Replacements in a minibinder against archaeal inosine-5'-monophosphate dehydrogenase

Target, inosine-5'-monophosphate dehydrogenase from Archaea: MKEIEELTVGDVMTRGVITVNVDDPVKKAAEVMKKYEISALLVLQKGEGIGVLTERDIICKVVADSKDASKTPVSTVMSHPLITVSPESSVDNAARLMRDNSIRRLIVTQKNKIAGIITESDIVRVEPELHLLIREKARMEISDAYSETERENRKEE

Starting minibinder: MIIMTPEEELEEIKKLLKELEKFRHFRDLRKIMYRLFYEFAKRVKKSNKKYSYPRKQRLENNLRILKRFLKQFIKIAKKKQ

The predicted pose of the binder on its target:
Amino acid sequence: MKEIEELTVGDVMTRGVITVNVDDPVKKAAEVMKKYEISALLVLQKGEGIGVLTERDIICKVVADSKDASKTPVSTVMSHPLITVSPESSVDNAARLMRDNSIRRLIVTQKNKIAGIITESDIVRVEPELHLLIREKARMEISDAYSETERENRKEE
Amino acid sequence: MIIMTPEEELEEIKKLLKELEKFRHFRDLRKIMYRLFYEFAKRVKKSNKKYSYPRKQRLENNLRILKRFLKQFIKIAKKKQ
Repeated sequence: MKEIEELTVGDVMTRGVITVNVDDPVKKAAEVMKKYEISALLVLQKGEGIGVLTERDIICKVVADSKDASKTPVSTVMSHPLITVSPESSVDNAARLMRDNSIRRLIVTQKNKIAGIITESDIVRVEPELHLLIREKARMEISDAYSETERENRKEE
Repeated sequence: MIIMTPEEELEEIKKLLKELEKFRHFRDLRKIMYRLFYEFAKRVKKSNKKYSYPRKQRLENNLRILKRFLKQFIKIAKKKQ
């Protein structure tokens, strides 16, 4: 609940979002995915993010349908609309949003600008011992509140 | 604002760890933070030649998270003093 919210979307998101243009051929998008070893690209139209192109889109909508990747525009196979989240949102809220919409990634926006992308994998790959730090911080804050209450009770006795 | 390199982030984390050592009652916490610091330092050395773009991003995120928690713990420790 609140103790889990110590990790935010901003903490785990990828800040340098890799993009392609809506009119680019899928072949160009696949080459970019290969170069950066990433599975999804933000699709831009006139500088605005309008969709996401994934490896699955390419496999299911280009390769399986025997389309020529060099002649197929990204616009015809991308996933849209984008589902967005604030960098201040909790990781748990982002995970719920992904589950409820049956998607594996969200675009992170701040003040109507692209701030990053967060994936299911980013959430799973948070370093386990960082979670221990979150719990210890929460424990110390609870301990401080408890000690304050005990001092007040002792004074009245 | 200036985006710090991973090496610069590690140096700042090291300074924060040294500051946290002034507070004796955080022994177990310090063990966890030093283990994380050592592991991340090792990964920074590897990242320049071996890490994919997403893996570098995750390492940078881990460094920023560790730094933020160190600052928070130092703040808590100062209140208890």

All structures were computed, so every effect on binding is a prediction rather than a measurement.

1. Gln72Met changed a residue in the binder's third helix that packed against target Lys137. Predicted affinity was neither raised nor lowered relative to the baseline, the starting design. Methionine kept the contact, suggesting that it did not require an amide. The replacement was not retained.

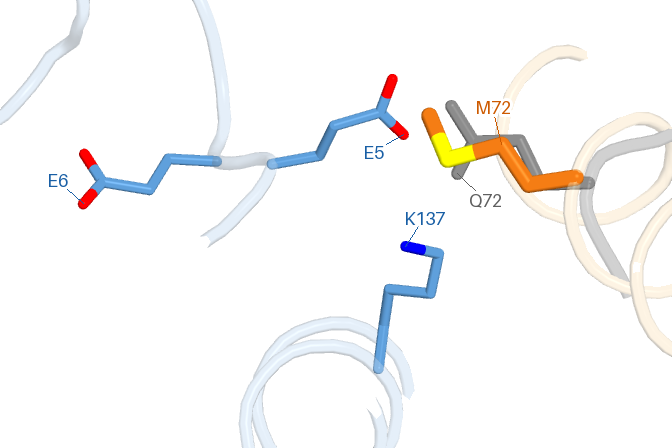
Gln72Met near target Glu5, Glu6 and Lys137, with the old side chain gray, the new one orange and target residues blue. Throughout, dashed lines are the polar contacts of just the one model drawn; the text follows the consensus of the predictions, so the two can differ.

2. Leu66Ile, also in the third helix, altered a residue resting on target Leu130. The predicted change in binding was negligible. Isoleucine, equally large and hydrophobic, met the same leucine and apparently offered nothing extra. The baseline stood.

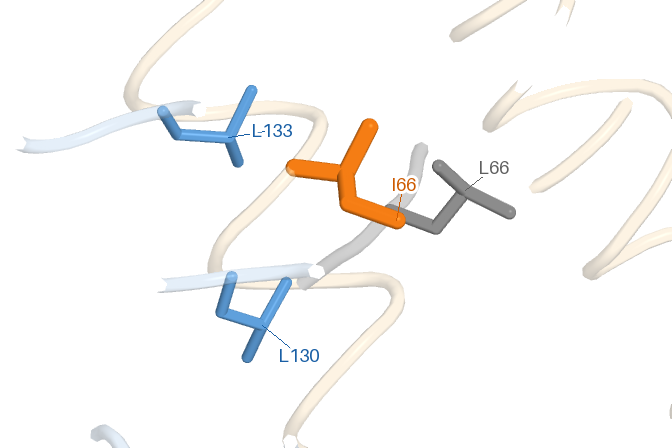
Leu66Ile with target Leu130 and Leu133.

3. Arg64Tyr replaced a third-helix arginine that lay against target Arg15 despite their like charges. Computationally, the mutant bound less well than the baseline. It could not be placed reliably on the target, so no contacts explained why removing an apparent repulsion did not help. Arg64 was kept.

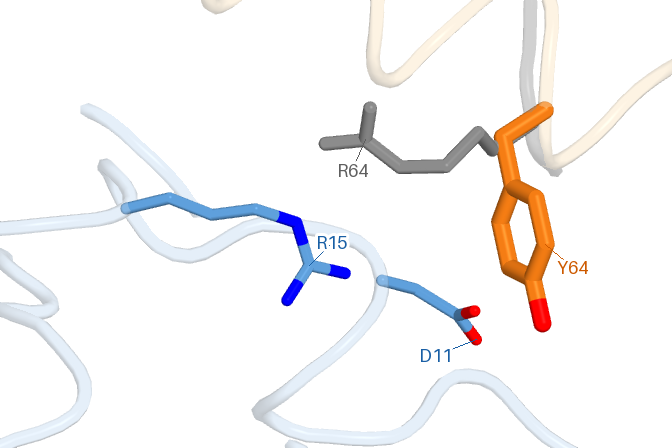
Arg64Tyr with target Asp11 and Arg15.

4. Met33Leu changed a residue in the binder's second helix that packed against target Leu133. On assessment, the mutant was predicted to perform like the baseline. Leucine preserved the contact, so methionine's sulfur and flexibility seemed dispensable. The baseline was unchanged.

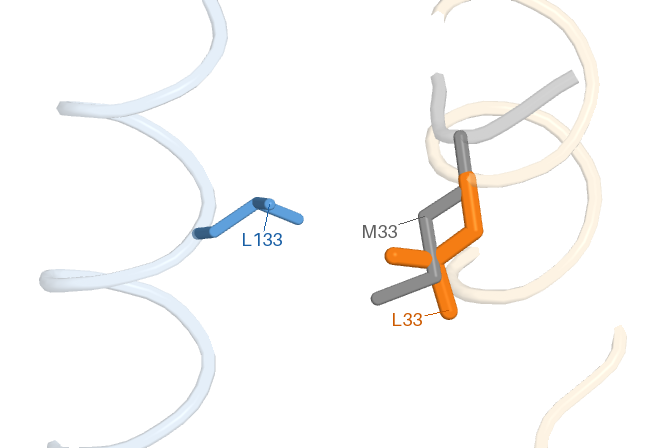
Met33Leu with target Leu133.

5. Met33Tyr put an aromatic ring at the same contact with target Leu133. Modelled affinity stayed level with the baseline. Tyrosine also reached Leu133, while binder Phe69 and Phe73 lost some packing. The site appeared to accept extra bulk without rewarding it, and Met33 stayed.

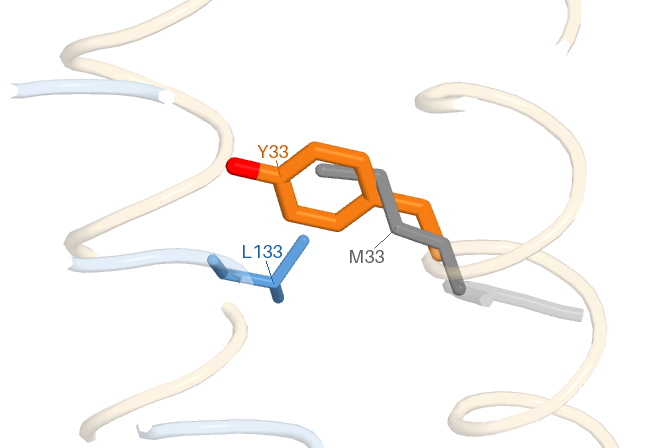
Met33Tyr with target Leu133.

6. Arg35Lys altered a second-helix residue that formed a salt bridge with target Glu129. No appreciable change in binding was predicted. Lysine made the same bridge, consistent with either long, positive side chain suiting this acidic neighbor. It was not adopted.

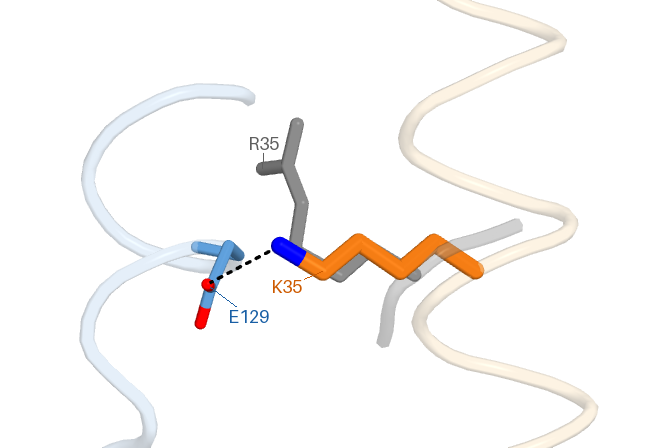
Arg35Lys with target Glu129.

7. Leu66Phe returned to the binder leucine that rested on target Leu130. In the calculations, this mutant bound more favorably than the baseline. The ring touched both Leu130 and Leu133, probably covering hydrophobic surface that neither leucine nor isoleucine could span. Binder Tyr53 also shifted toward target Thr14 and Arg15. The mutant became the baseline.

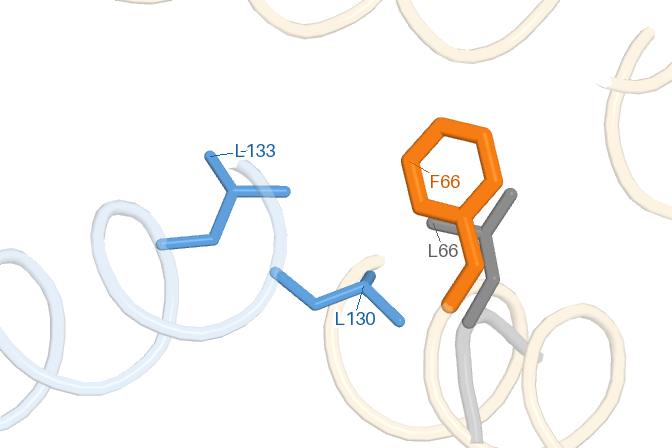
Leu66Phe with target Leu130 and Leu133.

8. Arg35Ile placed a branched hydrocarbon at the binder position that bridged to target Glu129. The mutant was predicted to underperform the baseline. Isoleucine made no lasting target contact, and being short and uncharged, it was probably a poor neighbor for the glutamate. It was discarded.

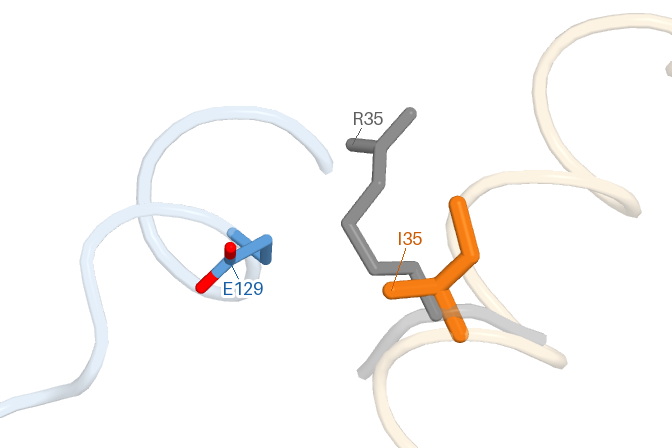
Arg35Ile with target Glu129.

9. Arg35Lys was tried again, now alongside binder Phe66, in place of the arginine paired with target Glu129. Predicted affinity was essentially that of the baseline. This time lysine held no steady contact, so a fixed salt bridge seemed unnecessary. Positive charge nearby, or simply a long polar side chain, may have been what isoleucine lacked. Arg35 remained.

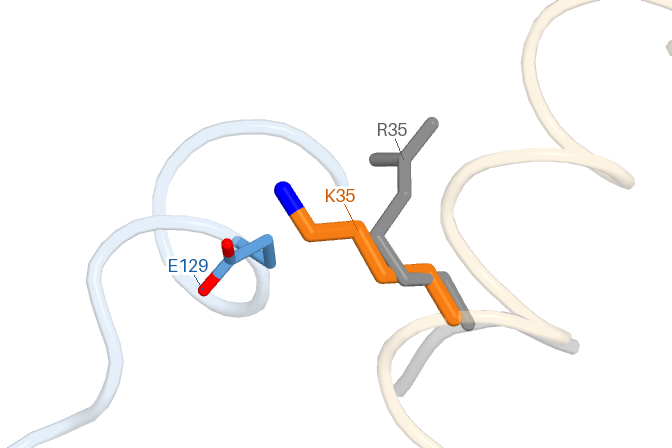
Arg35Lys on the Phe66 baseline, with target Glu129.

10. Tyr53Ala removed a third-helix ring that packed against target Thr14 and hydrogen-bonded to the backbone of Arg15. The computed change in binding was a decrease. Alanine had no persistent contact, and binder Pro54 and Asn61 lost their packing against target Ile38 and Val12, respectively. Tyrosine likely anchored this end of the helix, and it was kept.

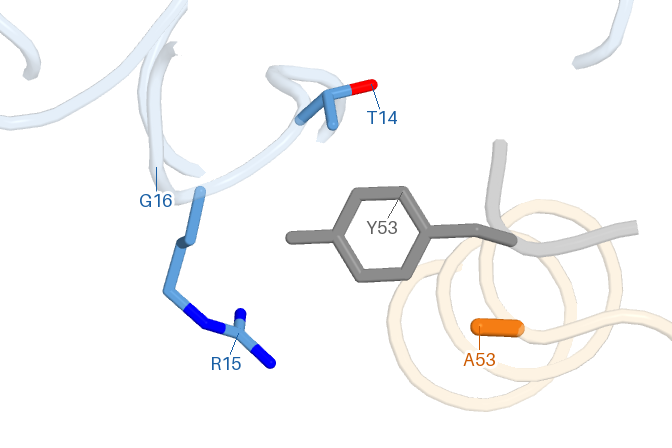
Tyr53Ala with target Thr14, Arg15 and Gly16.

11. Gln57Asn shortened a third-helix residue that touched target Thr14 and hydrogen-bonded to the Arg15 backbone. Computationally, the mutant bound comparably to the baseline. Asparagine still packed against Thr14 and hydrogen-bonded to it instead, so one polar contact apparently compensated for the other. The baseline stood.

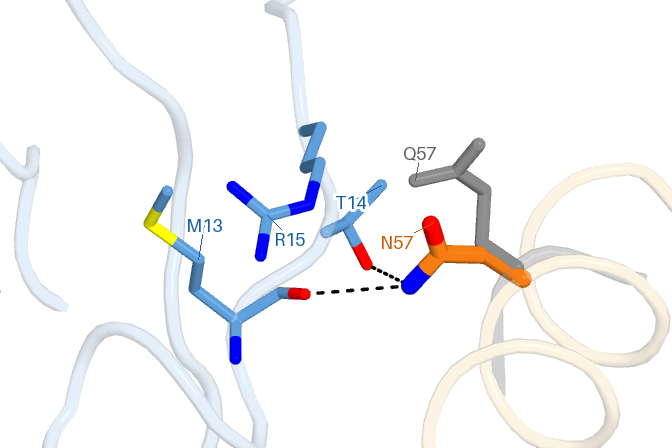
Gln57Asn with target Met13, Thr14 and Arg15.

12. Arg58His replaced a third-helix arginine that formed a salt bridge with target Asp122 but also pressed against the positive Arg125. When assessed, the mutant outperformed the baseline in predicted binding. Histidine packed against both and hydrogen-bonded to Asp122, while binder Asn62 gained a hydrogen bond to the Arg125 backbone. A largely neutral ring probably relieved the repulsion while preserving contact. His58 was carried forward with Phe66.

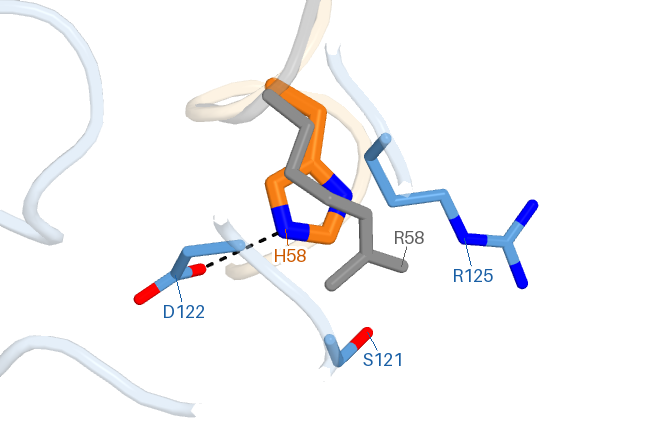
Arg58His with target Ser121, Asp122 and Arg125.

13. Leu10Ile changed a residue in the binder's first helix that had no regular contact with the target. Predicted affinity fell far below the baseline. Isoleucine made no contact either, although second-helix packing shifted and binder Asn62 lost its bond to target Arg125. These changes did not clearly explain so large a drop; branching near the backbone may have disturbed the binder's own fold. Leu10 was kept.

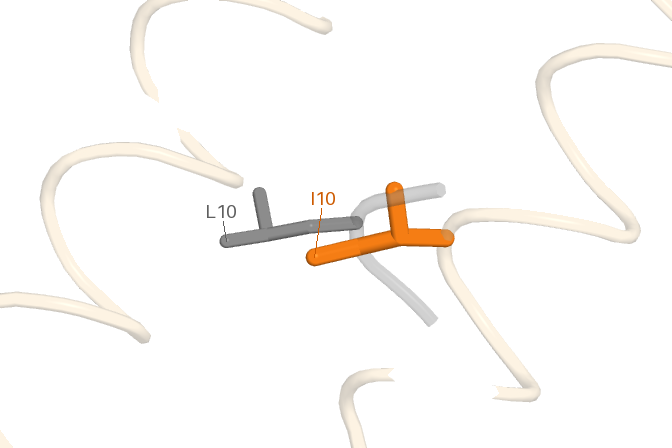
Leu10Ile, with no target residue close enough to be shown.

14. Met33Val put a smaller residue at the binder's contact with target Leu133. Binding was predicted to decrease from the baseline. Valine only grazed Leu133, whereas methionine, leucine and tyrosine had all packed against it, suggesting that the position needed reach more than a particular shape. The replacement was dropped.

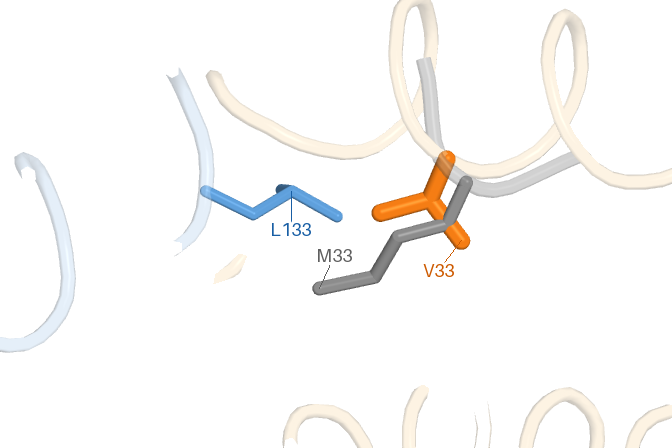
Met33Val with target Leu133.

15. Ile32Val trimmed a second-helix residue lying against target Glu129 and Leu132. In the models, the mutant bound about as well as the baseline. Valine kept both contacts, so the extra carbon of isoleucine seemed to add little. The baseline was unchanged.

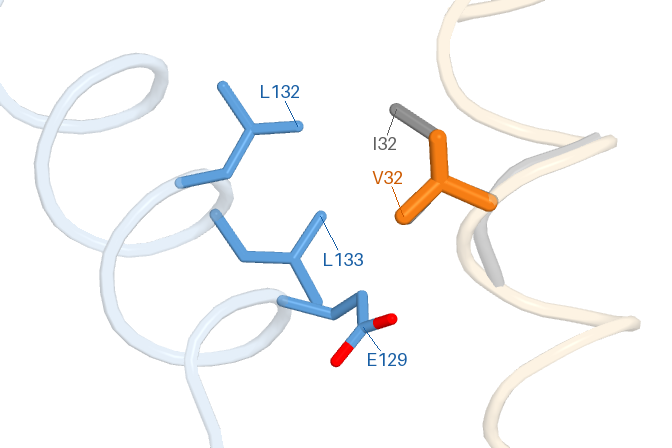
Ile32Val with target Glu129, Leu132 and Leu133.

16. His58Tyr enlarged the binder ring that hydrogen-bonded to target Asp122 and packed against it and Arg125. The mutant's predicted performance matched the baseline. Tyrosine lacked the hydrogen bond but packed against Ser121, Asp122 and Arg125. This suggested that an uncharged ring mattered more than that particular bond. His58 stayed.

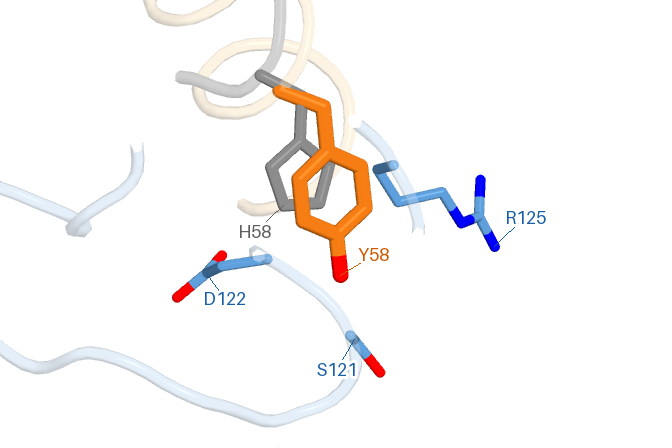
His58Tyr with target Ser121, Asp122 and Arg125.

17. Arg43Lys altered the second-helix partner in a salt bridge with target Glu127. Relative to the baseline, computed affinity moved neither up nor down. Lysine maintained the bridge, so either positive group appeared adequate. The replacement was not retained.

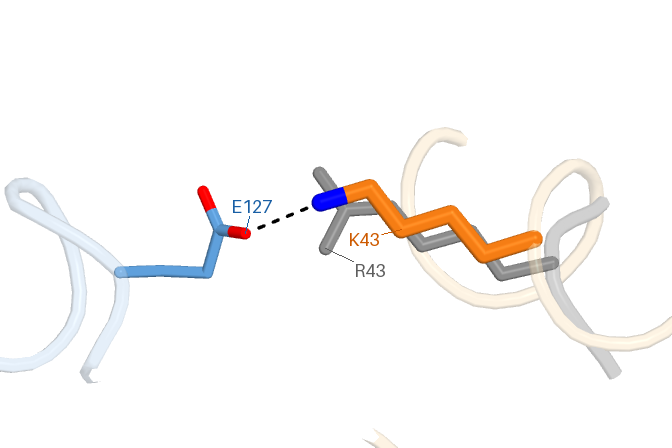
Arg43Lys with target Glu127.

18. Phe73Met replaced a third-helix ring that packed against target Leu133, Lys137 and Met140. The predicted effect on binding was negligible. Methionine kept only Lys137, but binder Ile76 and Lys80 gained contacts with target Glu141 and Met140, respectively, perhaps offsetting the loss. Phe73 remained.

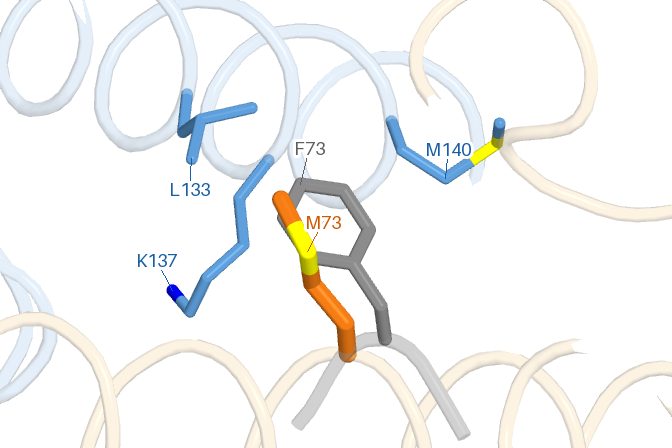
Phe73Met with target Leu133, Lys137 and Met140.

19. Phe69Leu changed a third-helix residue packed against target Ile134 and Lys137. Computationally, the mutant compared favorably with the baseline. Leucine touched the same two residues, so the contacts did not explain the gain; a smaller side chain may have fitted more easily between binder Phe66 and Phe73. The replacement was adopted.

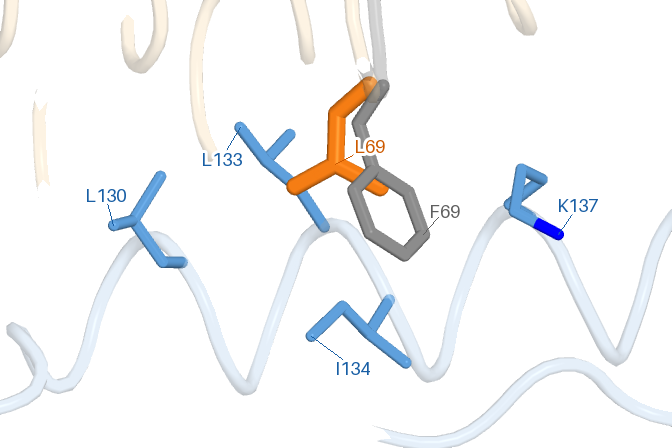
Phe69Leu with target Leu130, Leu133, Ile134 and Lys137.

The best design was Arg58His/Leu66Phe/Phe69Leu, which had a confidently modelled interface and was predicted to bind far better than the starting design.

Final minibinder: MIIMTPEEELEEIKKLLKELEKFRHFRDLRKIMYRLFYEFAKRVKKSNKKYSYPRKQHLENNLRIFKRLLKQFIKIAKKKQ

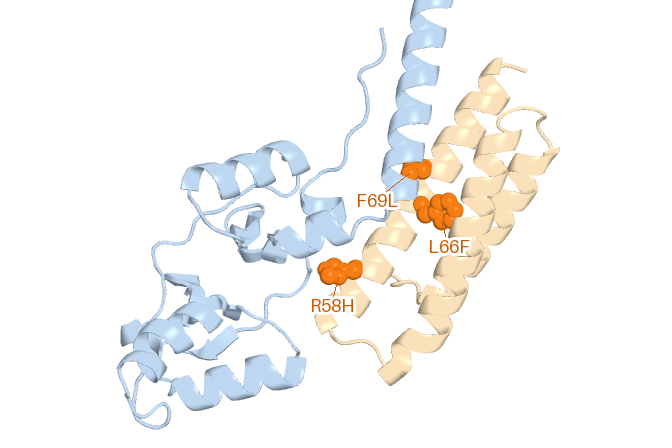
The final complex, with the target pale blue, the binder pale orange and side chains that differ from the start as orange spheres.

Against this target, the predictions favored hydrophobic side chains sized to the helical surface formed by Leu130, Leu133 and Ile134. On the binder, that meant phenylalanine at 66, leucine rather than phenylalanine at 69, and a residue at 33 long enough to reach target Leu133. Binder positions 32, 72 and 73 tolerated the alternatives tried.

Around that patch, the models favored an uncharged ring at binder position 58, facing target Asp122 and Arg125, and arginine or lysine at 35 and 43, near target Glu129 and Glu127. The target loop around Thr14 and Arg15 was well served by binder Tyr53 and an amide at 57. Binder Asn61 and Asn62 supplied further hydrogen bonds to the target backbone, though neither was varied.

The predictions argued against shrinking binder residues 33 to valine or 53 to alanine, and against isoleucine at 35. Removing a like charge was not always enough, since tyrosine at 64 fared worse than arginine. They also favored keeping binder Leu10, where a conservative replacement away from the interface brought a large predicted loss.